# A minibinder at the surface of aspartate 1-decarboxylase

The binder covers a patch of bacterial aspartate 1-decarboxylase made of several strands, their neighbouring loops and part of a helix. The patch mixes acidic side chains with small polar groups, isoleucines and tyrosines.

Target sequence: MQIHLIKSKIHRVTVTGANLNYIGSITIDENLMDAANLVEGEKIQVVNNSNGERLETYAIPGERGSGEITLNGAAARKVSPGDILILMAYAIMTPEEAKTFQPKLVFPNEKNLLK

Starting binder, a helical protein of 94 residues: LKRKIERILAFARARGAEPSRSFVEYARRLGNGEELTEFQNNAIAPALDYLFKRFFPERYGALMRELSGRRFANMREVAAFLAQRLNEAVRASQ

The two are predicted to dock like this:
């Protein structure tokens, strides 16, 4: 039996852009992705604290140190610049593996930068 | 496309930008004459969009209106369009 366990979380980032013109994805400052152990193309659960929306998309690395959090494609319809998001990724493992697993939790500052 | 992206990358780095590993790798592959997959092409347009917004914010609104008024067959064409416009802006600034 395997379960889904949180592996990565970026807690309370501010949306910096929303672009309908591109393929559905979320652009995330690569420094944040590295700190949260996220890779390009990884499935991201997005929770919008500002409006209660939830969606799933894929991560694209943004410029390092930019603080960029941009929703692209149809996902852009569920956010506005300035909204506060929680970004999460999950791993599949056995309950036994979960007993010692430690997720990467990232708490950026108000500019979406590592403290 | 490759020469435009290479010029854009050099311009950005000269001004303190640190492009993502993916964008740098995709630029390198294009410079070597390699084709990018559709997935990789999908990542280029957002990166070029960000660079344009960062370095030419006063022209960004007009760029977005032009982009929205066009039809593209795929994201590779979108990336080529953005690269052309960004390259024009870079050249005009120098």
């Amino acid at each position: 039996m395997q379960i889904h366990l949180i592996k990565s979380k970026i807690h309370r980032v501010t949306v910096t852009g929303a672009n309908l013109n591109y393929i559905g994805s979320i652009t995330i400052d690569e420094n944040l992705m590295d700190a949260a152990n996220l890779v390009e193309g990884e499935k991201i659960q997005v929770v919008n604290n500002s409006n209660g929306e939830r969606l799933e998309t894929y991560a694209i690395p943004g410029e390092r140190g930019s603080g960029e959090i941009t929703l692209n494609g149809a996902a852009a319809r569920k956010v506005s610049p300035g909204d506060i998001l929680i970004l999460m990724a999950y791993a599949i493992m056995t309950p036994e593996e979960a007993k010692t697993f430690q997720p990467k939790l990232v708490f950026p500052n108000e500019k979406n930068l590592l403290k | 496309l490759k020469r435009k992206i290479e010029r854009i990358l050099a311009f950005a780095r000269a001004r303190g930008a640190e492009p993502s590993r993916s964008f740098v790798e995709y630029a390198r592959r294009l410079g070597n004459g390699e084709e990018l997959t559709e997935f990789q092409n999908n990542a280029i347009a957002p990166a070029l969009d960000y660079l344009f917004k960062r370095f030419f914010p006063e022209r960004y609104g007009a760029l977005m209106r032009e982009l929205s008024g066009r039809r593209f067959a795929n994201m590779r064409e979108v990336a080529a369009f953005l690269a052309q416009r960004l390259n024009e802006a870079v050249r005009a600034s120098q």

All structures and binding changes here come from a model's assessment of each variant, not from measurement. Each design adds one or two swaps to the current lead, the best binder so far, and is compared with it. Swaps always refer to binder residues.

## Around target P61 and E30

The first design, S20V/D49V, brings a large predicted loss. In the starting binder, loop residue S20 rests against target P61, while D49 in helix 3 lies against target Y22 and hydrogen-bonds to it. Valine cannot make that bond, but the variant has no reliable docked position, so neither swap can be singled out.

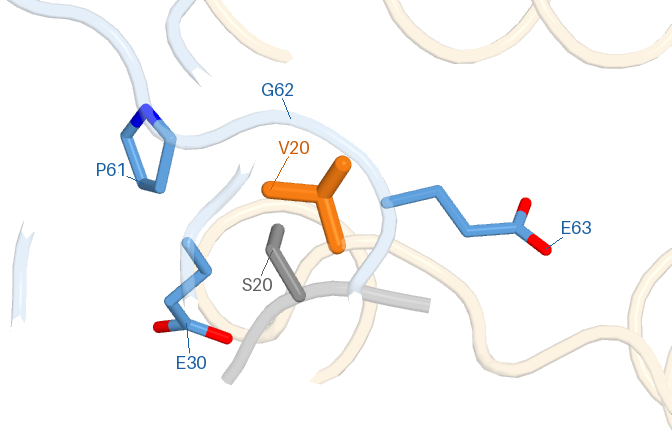
S20V is overlaid on the earlier design's pose, with the old side chain gray, the new one orange, and target E30, P61, G62 and E63 blue. Each close-up shows one of several predicted models, with close polar atoms joined by dashes; some don't hold up in repeat predictions, and the text doesn't count them.

With S20F/N42L, predicted affinity falls sharply. Binder N42, in helix 3, normally touches target I23. Phenylalanine may be too bulky for the serine's place beside target P61, though the model cannot place this binder with confidence and the leucine could also be responsible.

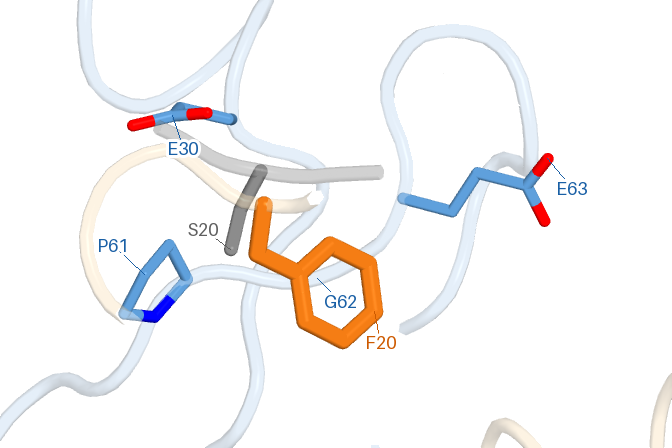
S20F is shown beside target E30, P61, G62 and E63.

S20R/R21D is expected to hurt badly. Binder R21, in helix 2, forms salt bridges with target E30 and D34, so an aspartate would plausibly be repelled. No dependable complex emerges to check this against. Every design so far has also replaced S20, which suggests, without proving, that a small residue suits that spot.

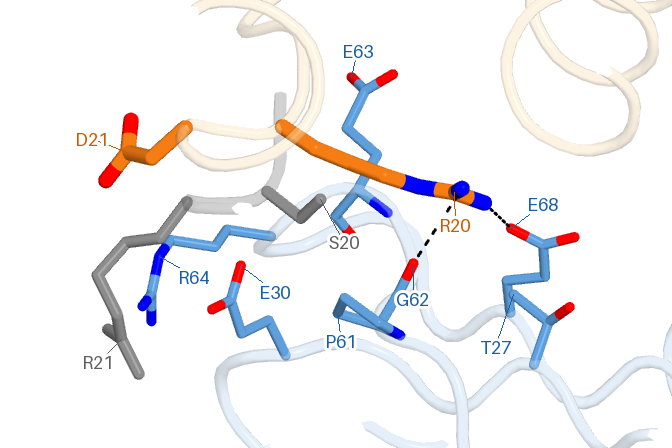
S20R/R21D is shown with nearby target residues, including E30, P61 and R64.

R21H/S68R is predicted to be harmless, with no real gain, and the starting binder remains the current lead. Binder H21 keeps the backbone hydrogen bond to target E30 and gives up the salt bridges, while position 68 only grazes target N21 before and after. The bridges may be worth less than they appear, perhaps because arginine also sits near the positive charge of target R64.

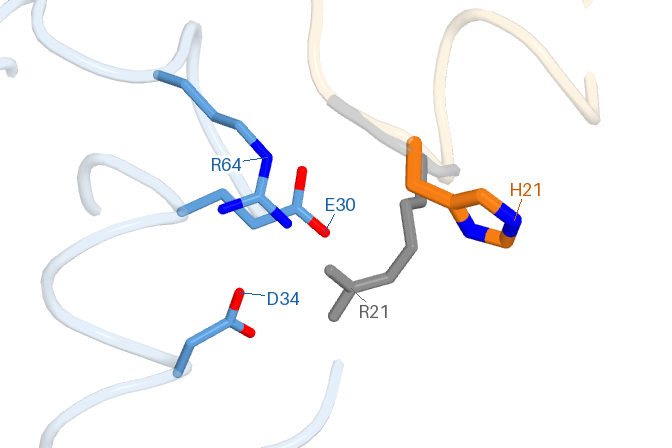
R21H is shown among target E30, D34 and R64.

## Binder helix 3 across the target strands

For A17T/P46Y, the predicted loss is large. Binder A17 hardly reaches target E63, whereas P46 in helix 3 sits against target Y22. Crowding by the new tyrosine is a reasonable guess, but the variant's placement is too uncertain to show it.

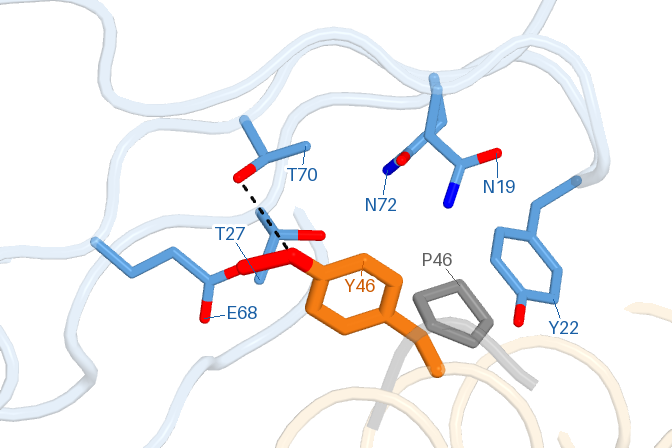
P46Y is shown with target residues including Y22, T27 and N72.

N42I/L82M underperforms in silico. Binder position 42 still touches target I23, and position 82, in helix 5, still touches target Y22. Elsewhere, binder Y26 loses its hydrogen bond to target E40, and binder V78 loses contact with target Y22. The new shapes may shift how the whole binder sits.

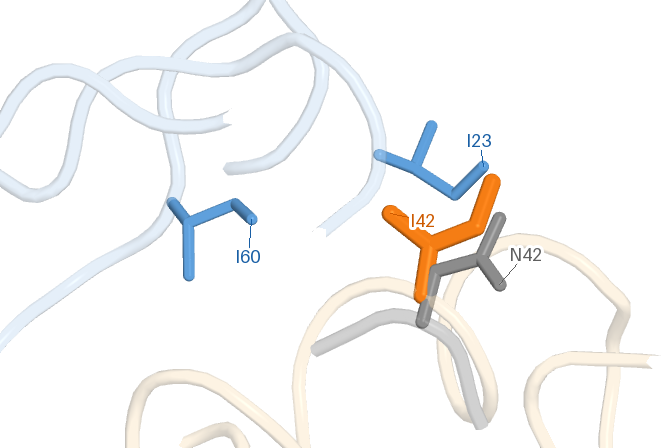
N42I is shown next to target I23 and I60.

Y50H is predicted to be helpful and becomes the current lead. The tyrosine in helix 3 lies against target E63, S66 and E68. Histidine stays against both glutamates and adds a hydrogen bond to E63. This lone swap earns the credit, probably because the shorter ring puts a hydrogen-bond donor where the acidic loop can use it.

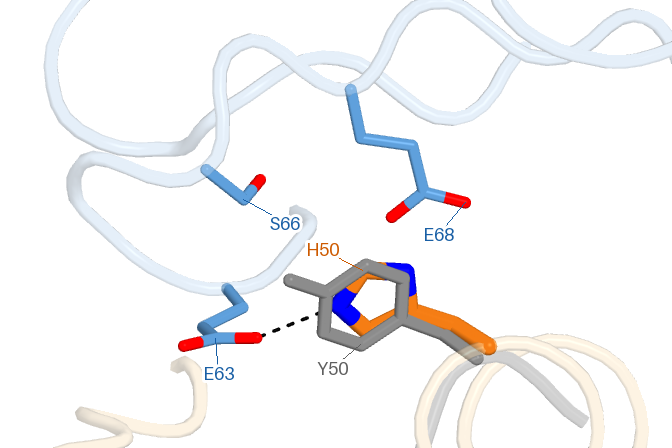
Y50H is shown facing target E63, S66 and E68.

P46D makes predicted affinity fall steeply. In the current lead, the proline touches target Y22, I60 and N72. Aspartate hydrogen-bonds to target T27 and N72, but leaves Y22 and I60 and brings its negative charge near target E68. The new bonds apparently cannot repay the lost nonpolar contact, the repulsion and the cost of stripping water from a charge.

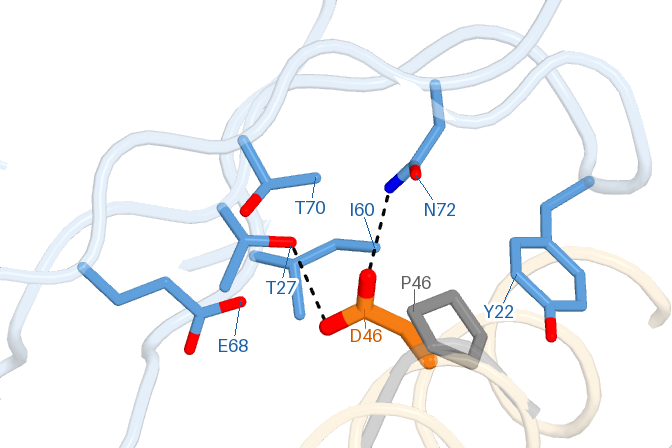
P46D is shown with target residues including Y22, T27, I60, E68 and N72.

E18Q/P46V gives a predicted gain, and both swaps are carried forward. Valine keeps contact with target Y22 and I60, as suits a small nonpolar side chain. In the binder loop, Q18 loses the salt bridge to target R64, retains the backbone pairing with it, and adds a backbone hydrogen bond to target E63. Binder N42 and S68 also gain hydrogen bonds, but these appear with P46D too, so they cannot be the whole explanation. The share due to each swap is unknown.

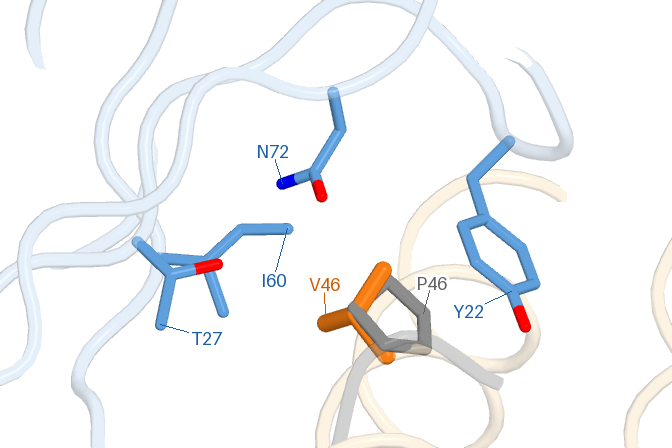
P46V is shown among target Y22, T27, I60 and N72.

## Target glutamates E40, E63 and E68

With Y26H/Q84T, predicted affinity rises, and the pair joins the current lead. Histidine in helix 2 touches and hydrogen-bonds to target E40 just as tyrosine does, and position 84 in helix 5 has no lasting target contact either way. Binder N42 gains a hydrogen bond to target S25, but contacts at the swapped positions do not explain the result.

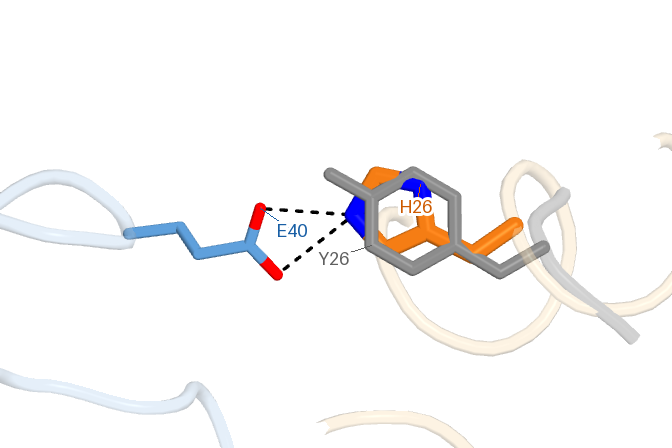
Y26H is shown beside target E40.

H50R is predicted to be harmful. By now, binder H50 hydrogen-bonds to both target E63 and E68. Arginine forms a salt bridge with E68 but leaves E63. Since histidine outperforms both tyrosine and arginine in silico, fitting between these glutamates seems to matter more than carrying the opposite charge.

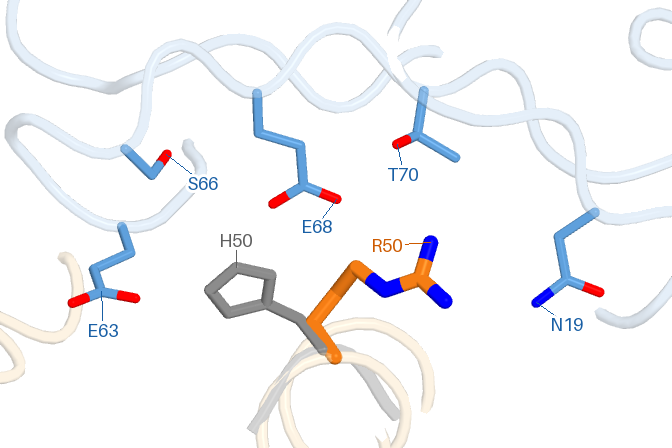
H50R is shown with target residues including E63, S66 and E68.

## The target loop bearing Y22 and I23

L82F brings a predicted loss. Phenylalanine touches target Y22 as leucine does, but binder L67 loses its own contact with that ring. Binder V46 also parts from target T27, and binder Y60 loses a hydrogen bond to target N19. The larger side chain probably disturbs the arrangement around the target tyrosine.

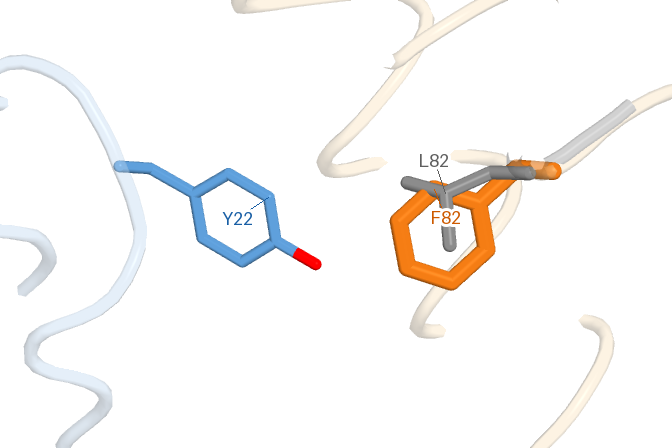
L82F is shown against target Y22.

N42W/L67H underperforms by a wide margin in silico. Binder N42 hydrogen-bonds to target S25 and the backbone of target I23, whereas tryptophan only leans on I23. In helix 4, histidine keeps the leucine's contact with target Y22 but not with N21. Losing the asparagine's bonds is a plausible cause, though either swap could contribute.

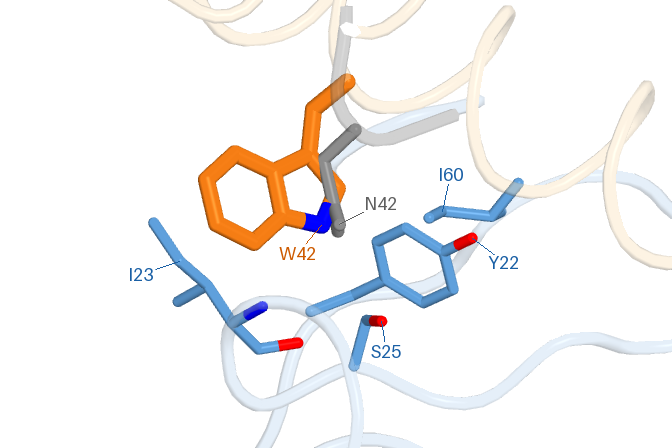
N42W is shown with target Y22, I23, S25 and I60.

E38R leaves predicted affinity about level and is not kept. Either side chain reaches from helix 3 to target I23, and the loss of binder Q18's bond to target E63 and V46's contact with target T27 has little net effect. Tolerance of a charge reversal suggests that position 38 works mainly through its carbon chain.

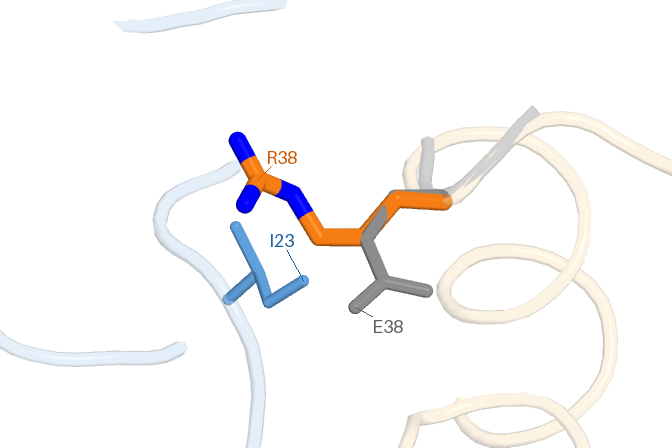
E38R is shown next to target I23.

## The strand surface around target T27 and I60

V46D/M64H is predicted to be very harmful. Aspartate again hydrogen-bonds to target T27 and N72, loses Y22 and approaches the like charge of E68. Binder position 64, previously at the fringe of the interface, gains a hydrogen bond to target N21. The resemblance to P46D alone makes aspartate the likely cause.

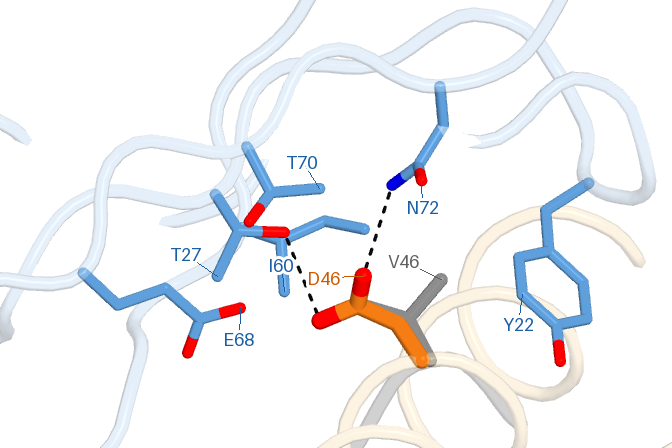
V46D is shown with target residues including Y22, T27, E68 and N72.

Predicted affinity falls far with V46L/D49F. Leucine retains target Y22 and N72 but loses the valine's contacts with T27 and I60. Phenylalanine only brushes target N19 and Y22, both of which binder D49 hydrogen-bonds to. Larger nonpolar side chains thus make less contact here, and either swap may account for the loss.

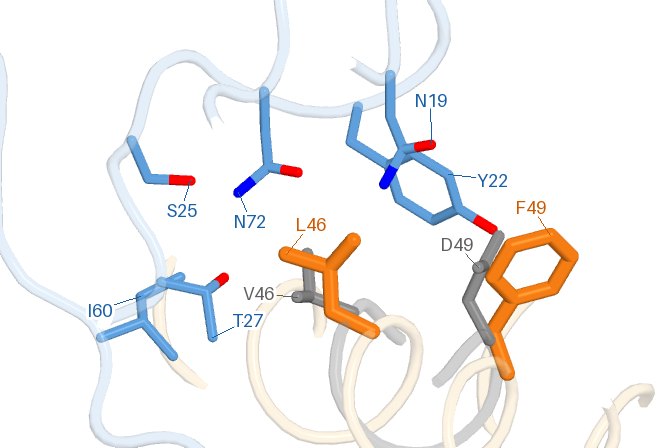
V46L/D49F is shown with target residues including N19, Y22, T27 and I60.

R21G/V46I is expected to hurt. Glycine keeps only the backbone hydrogen bond to target E30, and isoleucine, like leucine, loses target T27 and I60. The earlier H21 design sheds the same salt bridges without a predicted penalty, which points toward position 46, although glycine could also loosen helix 2.

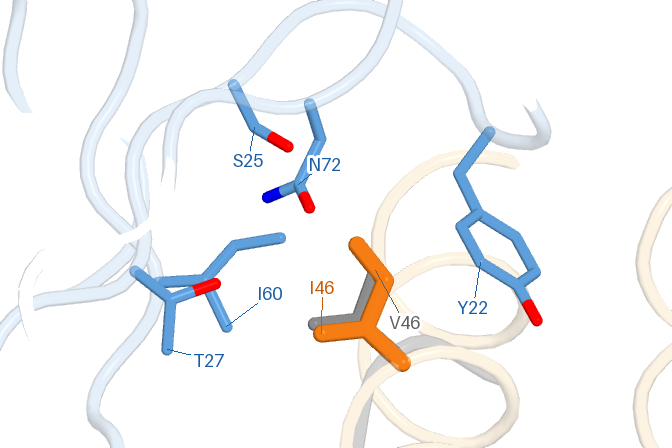
V46I is shown among target Y22, S25, T27, I60 and N72.

F39Y/L67V is predicted to be neutral, so the current lead stands. Binder F39, in helix 3, touches target E40, G41, Y58 and I60. Tyrosine trades the Y58 and I60 contacts for hydrogen bonds to the backbone of target G41 and A59, while the shorter V67 keeps target N21 but loses Y22. Gains and losses may simply cancel.

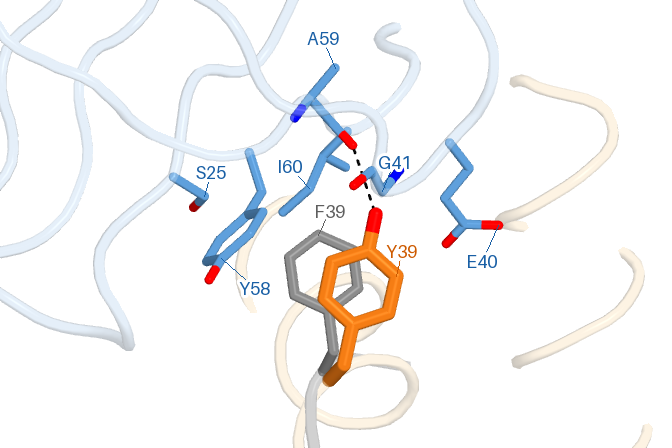
F39Y is shown with target residues including G41, Y58, A59 and I60.

## The whole interface

The best design overall is E18Q/Y26H/P46V/Y50H/Q84T. It far outperforms the starting binder in silico, and its interface is modelled with confidence.

Final sequence: LKRKIERILAFARARGAQPSRSFVEHARRLGNGEELTEFQNNAIAVALDHLFKRFFPERYGALMRELSGRRFANMREVAAFLATRLNEAVRASQ

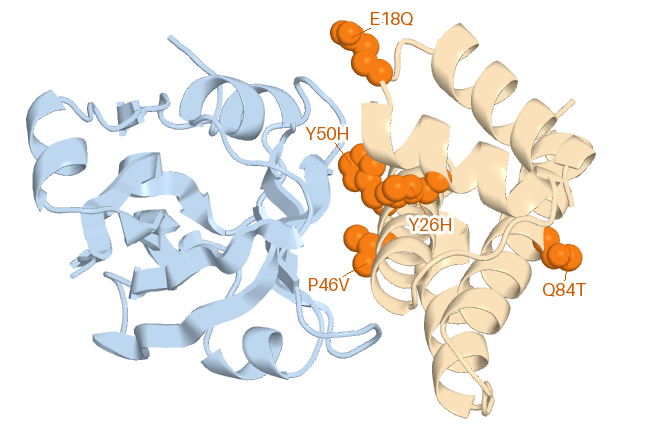
The final complex is shown with the target pale blue, the binder pale orange, and the side chains that differ from the start as orange spheres.

The predictions favor a binder whose helix 3 carries the interface. Position 46 does best with a compact nonpolar side chain against target Y22 and I60, and position 50 with histidine between target E63 and E68. On the weaker evidence of paired swaps, they favor keeping the hydrogen bonds of binder N42 to target I23 and S25, and of binder D49 to target N19 and Y22. Around this helix, the favored binder has leucine at 82 against target Y22, a small serine at 20 beside target P61, a hydrogen-bonding ring at 26 facing target E40, and a backbone at 18 paired with target R64.

Binder positions 21, 38, 39 and 67 each accept at least one alternative with little predicted change. The predictions argue most clearly against aspartate at 46, arginine at 50 and phenylalanine at 82, and more tentatively against side chains larger than valine at 46 or nonpolar replacements at 20, 42 and 49. On this surface, an added hydrogen bond or salt bridge is not expected to help if it costs the fit already there.